The target is a Sushi domain-containing protein from Neoptera.

Target sequence: MRVAAVLCPPPLPPVNGRLVDEGPHYQVGSTVQFTCNERHQLVGESSIVCTETGFWSHPPPFCKARCPYPGDPEHGRIAPVKFSYEPGDHLKVTCATGYVVKMEARSPQCRVDGTWSEKVPECRSYRDV

Starting binder: SPSEKEITKAFARIRKKYPKAQDYEAAWEEGEAEFPELSEKEVDKYNVKGWKMLTKYLAKLRQ

This is the structural model for those sequences.
Amino acid sequence: MRVAAVLCPPPLPPVNGRLVDEGPHYQVGSTVQFTCNERHQLVGESSIVCTETGFWSHPPPFCKARCPYPGDPEHGRIAPVKFSYEPGDHLKVTCATGYVVKMEARSPQCRVDGTWSEKVPECRSYRDV
Amino acid sequence: SPSEKEITKAFARIRKKYPKAQDYEAAWEEGEAEFPELSEKEVDKYNVKGWKMLTKYLAKLRQ
Repeated sequence: MRVAAVLCPPPLPPVNGRLVDEGPHYQVGSTVQFTCNERHQLVGESSIVCTETGFWSHPPPFCKARCPYPGDPEHGRIAPVKFSYEPGDHLKVTCATGYVVKMEARSPQCRVDGTWSEKVPECRSYRDV
Repeated sequence: SPSEKEITKAFARIRKKYPKAQDYEAAWEEGEAEFPELSEKEVDKYNVKGWKMLTKYLAKLRQ
């Protein structure tokens, strides 16, 4: 006499991400792990478990494009400071006393593909006129 | 500012609007737009709570 096992549907890999270990069947207690591609941050749970209901414990995560923390320039600081930045975020540079940003320098903005539009501008000494 | 009950109810409504597992991002974005005061961690918390409420409801319908 057979008892039918409860299965969870195979999760779709997230856009700009992947499953770590794929299987054909996911029974109660099975886990699935997710990672995101470069310049994407995983949002949600990186690991989910098949529950007795036949639904995953959490929805599969998604991968959101993020720009990396670029670091402070020499003789200056960036603001705001975050671990990662969303598309559309801008950086502001404040230079230490005696240093300035070139007038033509543009503020870096995080692009939709997770890259910065510009390098962080340099802080130059007044004496380098 | 909204209460925890108000936020929970709103995310439950949002998850019903976006019921598929792959709709998590769309549900997230709608919740973030409706409650711009929430941090990313809070949006995730309430979105997961809404998912668990929805799947519990759907599991009962199968009974």

Every structure and binding effect described here is a computer prediction, not a measurement.

## Trial 1: R15→H

The binder's R15, in helix 1, has no lasting contact with the target. With histidine there, computed binding goes up. H15 rests against target P59, and binder Y24 gains contact with target P60, so a compact ring probably suits this proline surface better than a long, charged chain. This variant becomes the reference, the design that new substitutions build on and are compared with.

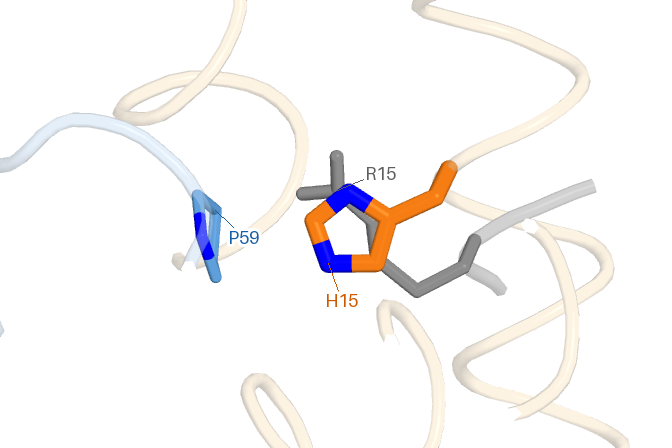
R15→H beside target P59, with the old side chain in gray, the new one in orange and the target in blue. These views use one predicted model apiece and draw its polar contacts as dashes; the text goes by what most predictions agree on, which may be fewer bonds.

## Trial 2: Q22→S

Q22, in a binder loop, lies against target L12. Serine is computed to be strongly unfavorable. It only grazes L12 and is probably too small and polar to replace the lost packing.

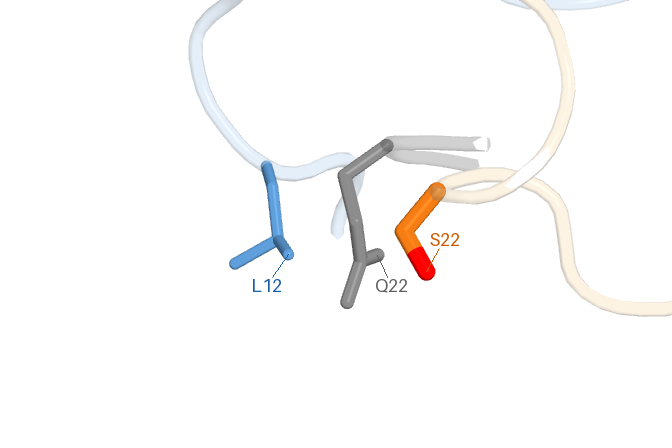
Q22→S next to target L12.

## Trial 3: Q22→H + E40→K

Binder Q22 touches target L12, while E40 in helix 3 forms salt bridges with target K64 and R66 near the like-charged E86. Computed binding drops sharply. H22 loses hold of L12, and K40 trades the old bridges for one with E86. Either change could be responsible.

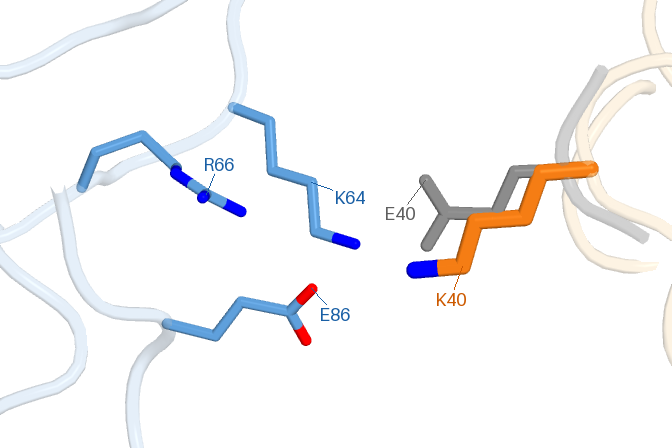
E40→K among target K64, R66 and E86.

## Trial 4: L58→N + A59→L

In the binder's helix 3, L58 sits against target F55 and A59 against target T53. The variant is far inferior by the score and cannot be placed reliably on the target. Putting a polar amide against the F55 ring is a plausible cause, though neither substitution is tested alone.

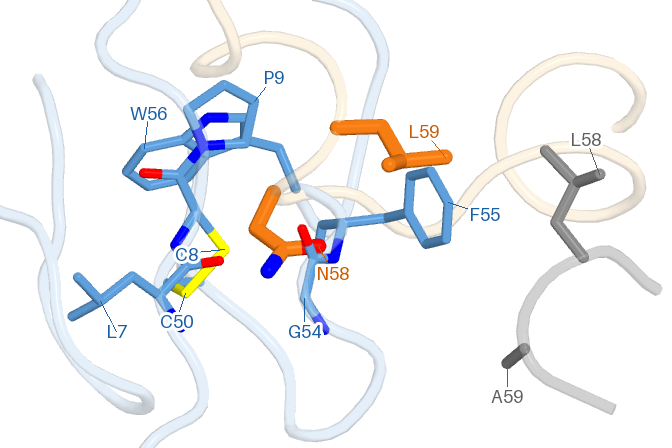
L58→N + A59→L overlaid on the reference pose, near target G54, F55 and W56.

## Trial 5: E37→G + V43→I

Neither the binder's loop residue E37 nor its V43, in helix 3, makes steady contact with the target. Computed binding goes up, and both substitutions join the reference. G37 and I43 also stay off the target, so contacts do not explain the gain.

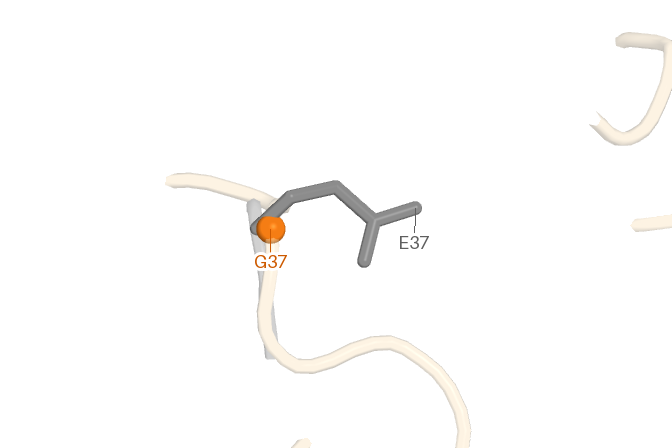
E37→G, with no target residue near enough to draw.

## Trial 6: E25→R

E25, in the binder's helix 2, leans on target F62. Arginine leaves computed binding about level and is not kept. R25 still meets F62 and adds a hydrogen bond to the backbone of target C63. Charge appears to matter little here.

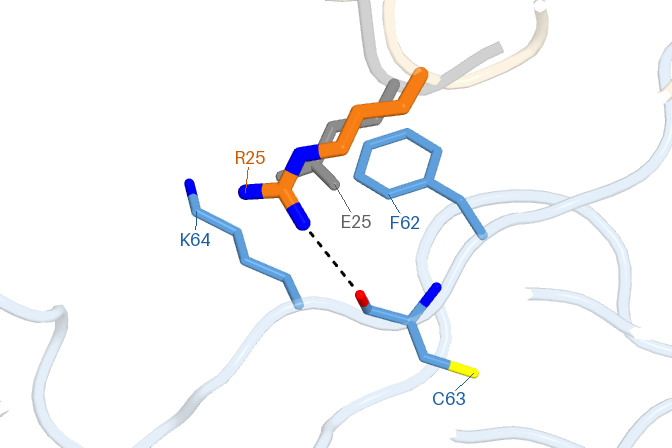
E25→R beside target F62, C63 and K64.

## Trial 7: D44→K + N47→D

Binder D44 and N47, both in helix 3, brush target G44 and P59 respectively. The pair is computed to be highly unfavorable, and no dependable binding pose emerges. Both substitutions alter charge at the edge of the interface, but this trial cannot separate them.

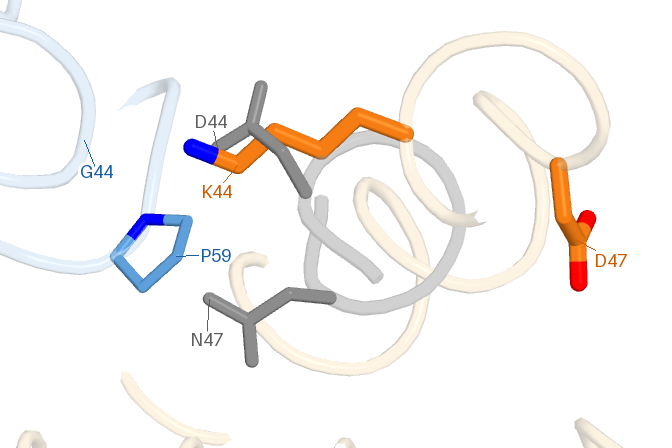
D44→K + N47→D overlaid on the reference pose, with target G44 and P59.

## Trial 8: E25→I

Isoleucine replaces the binder glutamate that lies against target F62. Computed binding falls steeply, and the binder's placement becomes uncertain. Since arginine is tolerated, losing the negative charge is an unlikely cause. Isoleucine branches close to the backbone, which may fit this helix position poorly.

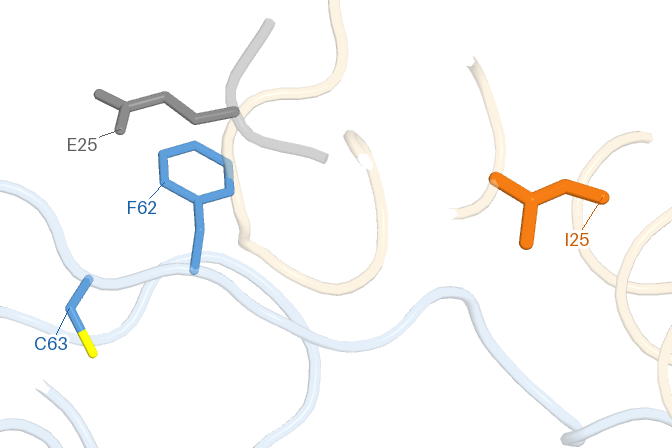
E25→I overlaid on the reference pose, with target F62 and C63.

## Trial 9: N47→D

Binder N47, in light contact with target P59, now changes alone. The result is far inferior by the score, again without a trustworthy pose. This substitution would be enough to account for trial 7. Aspartate has nearly the shape of asparagine, so the likely problem is a negative charge beside the nonpolar proline, or the loss of the amide's hydrogen bond donor.

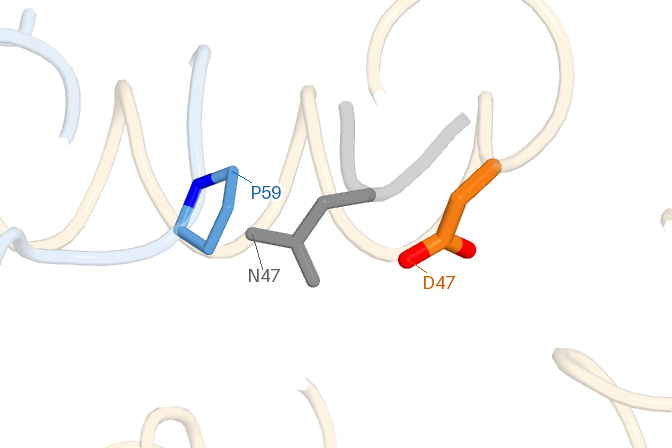
N47→D overlaid on the reference pose, near target P59.

## Trial 10: Y24→L + A59→D

Y24, in the binder's helix 2, rests on target P60, and binder A59 on target T53. Computed binding goes down by a wide margin. L24 touches P60 and target F62, and D59 still meets T53, so the contacts show no obvious cause. The cost may lie in losing an aromatic ring against proline, or in adding a charge beside T53.

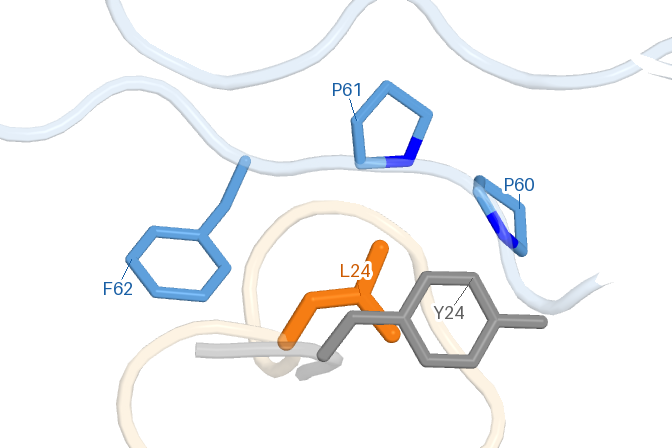
Y24→L against target P60, P61 and F62.

## Trial 11: P2→Y + W28→Y

P2, near the binder's N-terminus, has no regular target partner, while W28 in helix 2 covers target V43 and F62. Together the substitutions are computed to be very unfavorable. Y2 stays off the target and Y28 keeps the same partners, but binder H15 and Y24 lose their contacts with target P59 and P60. That suggests a shift in how the binder sits.

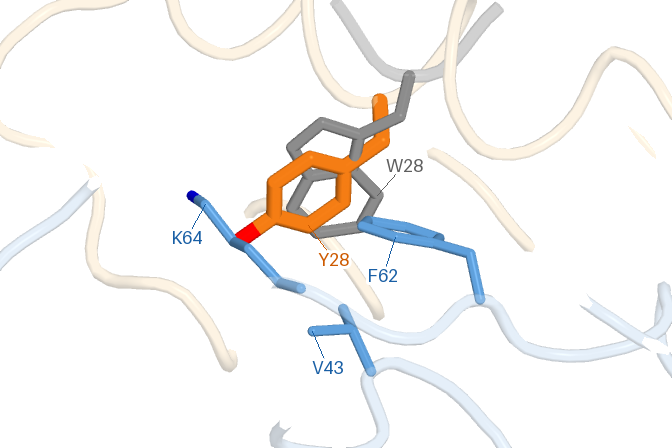
W28→Y with target V43, F62 and K64.

## Trial 12: P19→L + D44→K

Binder P19, in helix 1, makes no consistent target contact, and binder D44 just reaches target G44. This variant is superior by the score and becomes the reference. L19 lightly touches target F55, and K44 skims G44 and target E45. Binder Q22 also gains hydrogen bonds to the backbone of target P10 and L12.

Lysine may suit the acidic E45, and removing proline may let the nearby loop settle, though neither substitution can be credited alone. The result also supports N47→D as the problem in trial 7.

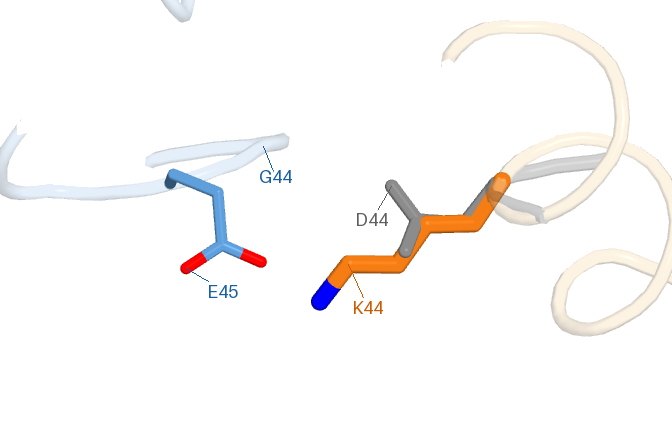
D44→K near target G44 and E45.

## Trial 13: E25→K + A59→W

The binder's E25 and A59 contact target F62 and T53 respectively. Computed binding hardly moves, and the reference stands. K25 and W59 keep those partners, while binder R62 loses its hydrogen bond to the T53 backbone. Position 59 seems to have room for bulk, with no evident benefit.

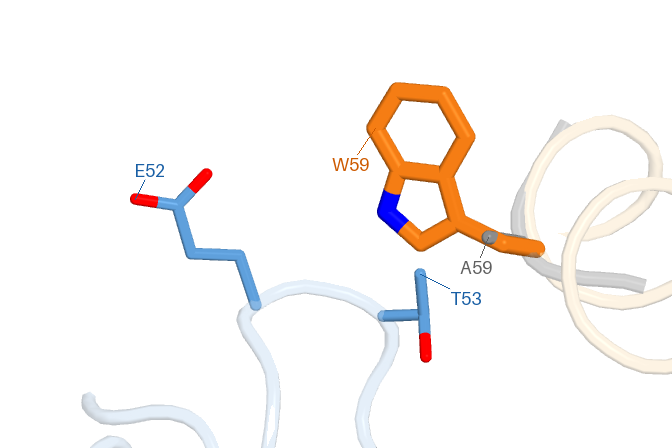
A59→W beside target E52 and T53.

## Trial 14: W28→Y

Binder W28, which lies across target V43 and F62, changes by itself. By the score, the variant ties with the reference, and it is not adopted. Y28 holds the same contacts, so a smaller aromatic ring appears sufficient. This points toward P2→Y in trial 11, although the reference has changed since then and may be more forgiving.

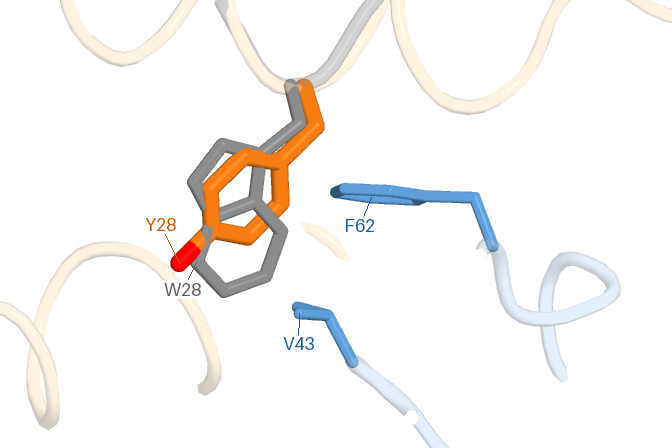
W28→Y against target V43 and F62.

## Trial 15: E25→M + T55→M

Binder E25 meets target F62, and T55 in helix 3 meets target F55. The pair is computed to be neutral and is left behind. Each methionine keeps its aromatic partner, while binder Q22 loses its hydrogen bond to target P10. Greasier side chains apparently add little overall here.

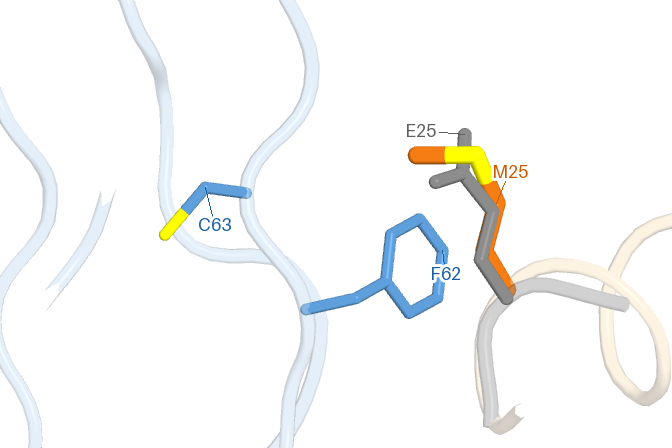
E25→M beside target F62 and C63.

## Trial 16: E25→Q + L58→F

The binder's E25 and L58 sit against target F62 and F55 respectively. Computed binding is essentially unchanged, so the reference stays. Q25 and F58 preserve those contacts. Unlike the asparagine of trial 4, phenylalanine keeps position 58 hydrophobic, which may be why it is tolerated.

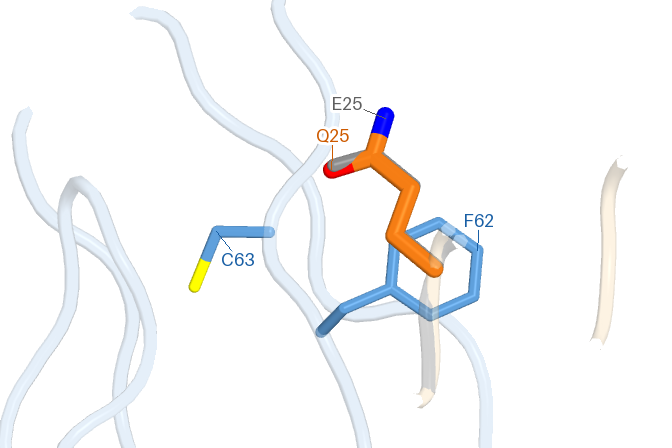
E25→Q next to target F62 and C63.

## Trial 17: Q22→V + A59→N

Binder Q22 lies on target L12 and hydrogen bonds to the backbone of P10 and L12, while binder A59 touches target T53. The variant is about equal by the score and is not carried forward. V22 gives up those contacts for packing against target P60, and N59 stays on T53. The new nonpolar contact may provide compensation that serine and histidine did not, though they were tried on an earlier reference.

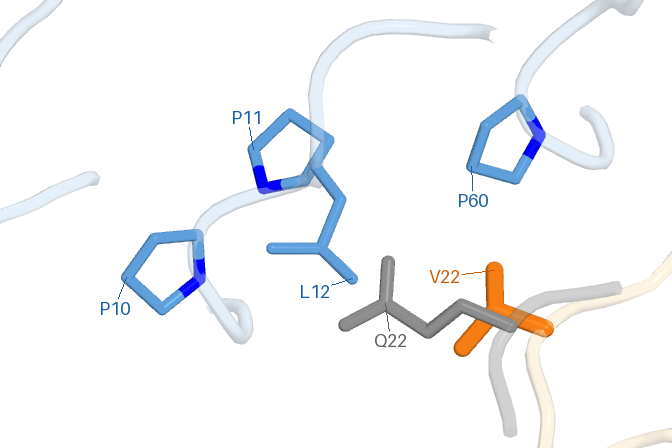
Q22→V among target P10, P11, L12 and P60.

## Trial 18: A21→S

A21, at the end of the binder's helix 1, makes only glancing contact with target L12. Serine brings no real change in computed binding, and alanine stays. S21 touches L12 just as lightly, as might be expected for a small change at the rim.

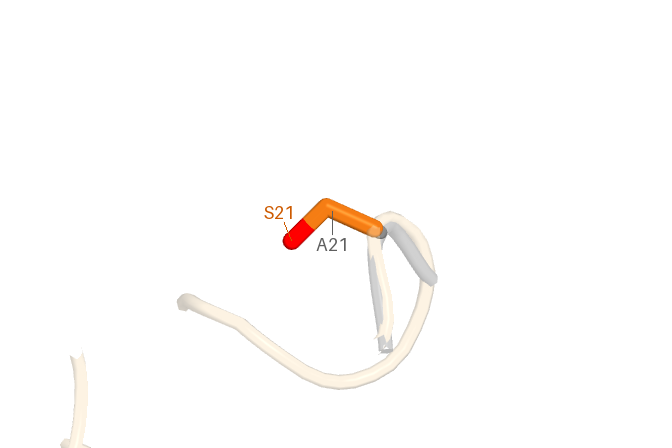
A21→S, with no target residue close enough to show.

## What the target wants

The best design is the reference from trial 12, carrying R15→H + P19→L + E37→G + V43→I + D44→K. Its computed binding is far above that of the starting binder, and its interface is predicted with confidence.

Final binder: SPSEKEITKAFARIHKKYLKAQDYEAAWEEGEAEFPGLSEKEIKKYNVKGWKMLTKYLAKLRQ

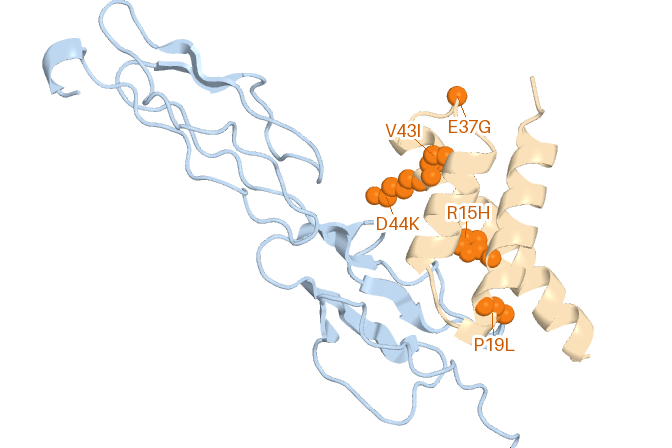
The final complex, with the target in pale blue, the binder in pale orange and the side chains that differ from the start as orange spheres.

The predictions favor a binder that covers the target's prolines and aromatic residues with rings and nonpolar side chains. Binder H15 and Y24 sit on target P59 and P60. Binder W51, never varied, spans target H58, P59 and P60 and hydrogen bonds to the W56 backbone, with binder V48 also against H58. Position 28 takes tryptophan or, in the final background, tyrosine over target V43 and F62. Against target F55, binder position 58 accepts leucine or phenylalanine, and position 55 threonine or methionine.

The modelled hydrogen bonds go to the target's backbone, including those from binder Q22 to P10 and L12 and from binder R62 to T53. Position 22 appears to need either glutamine's reach or an alternative packing contact. Position 25 accepts long side chains of any charge against target F62, and position 59 tolerates alanine, tryptophan or asparagine. L19 with K44, and G37 with I43, are favored as pairs, the latter without direct target contact.

In the binder, the predictions argue most clearly against serine at 22, isoleucine at 25 and aspartate at 47. They also suggest caution with a polar residue at 58, a nonaromatic one at 24, lysine at 40 and tyrosine at 2, although each was tried only alongside another substitution.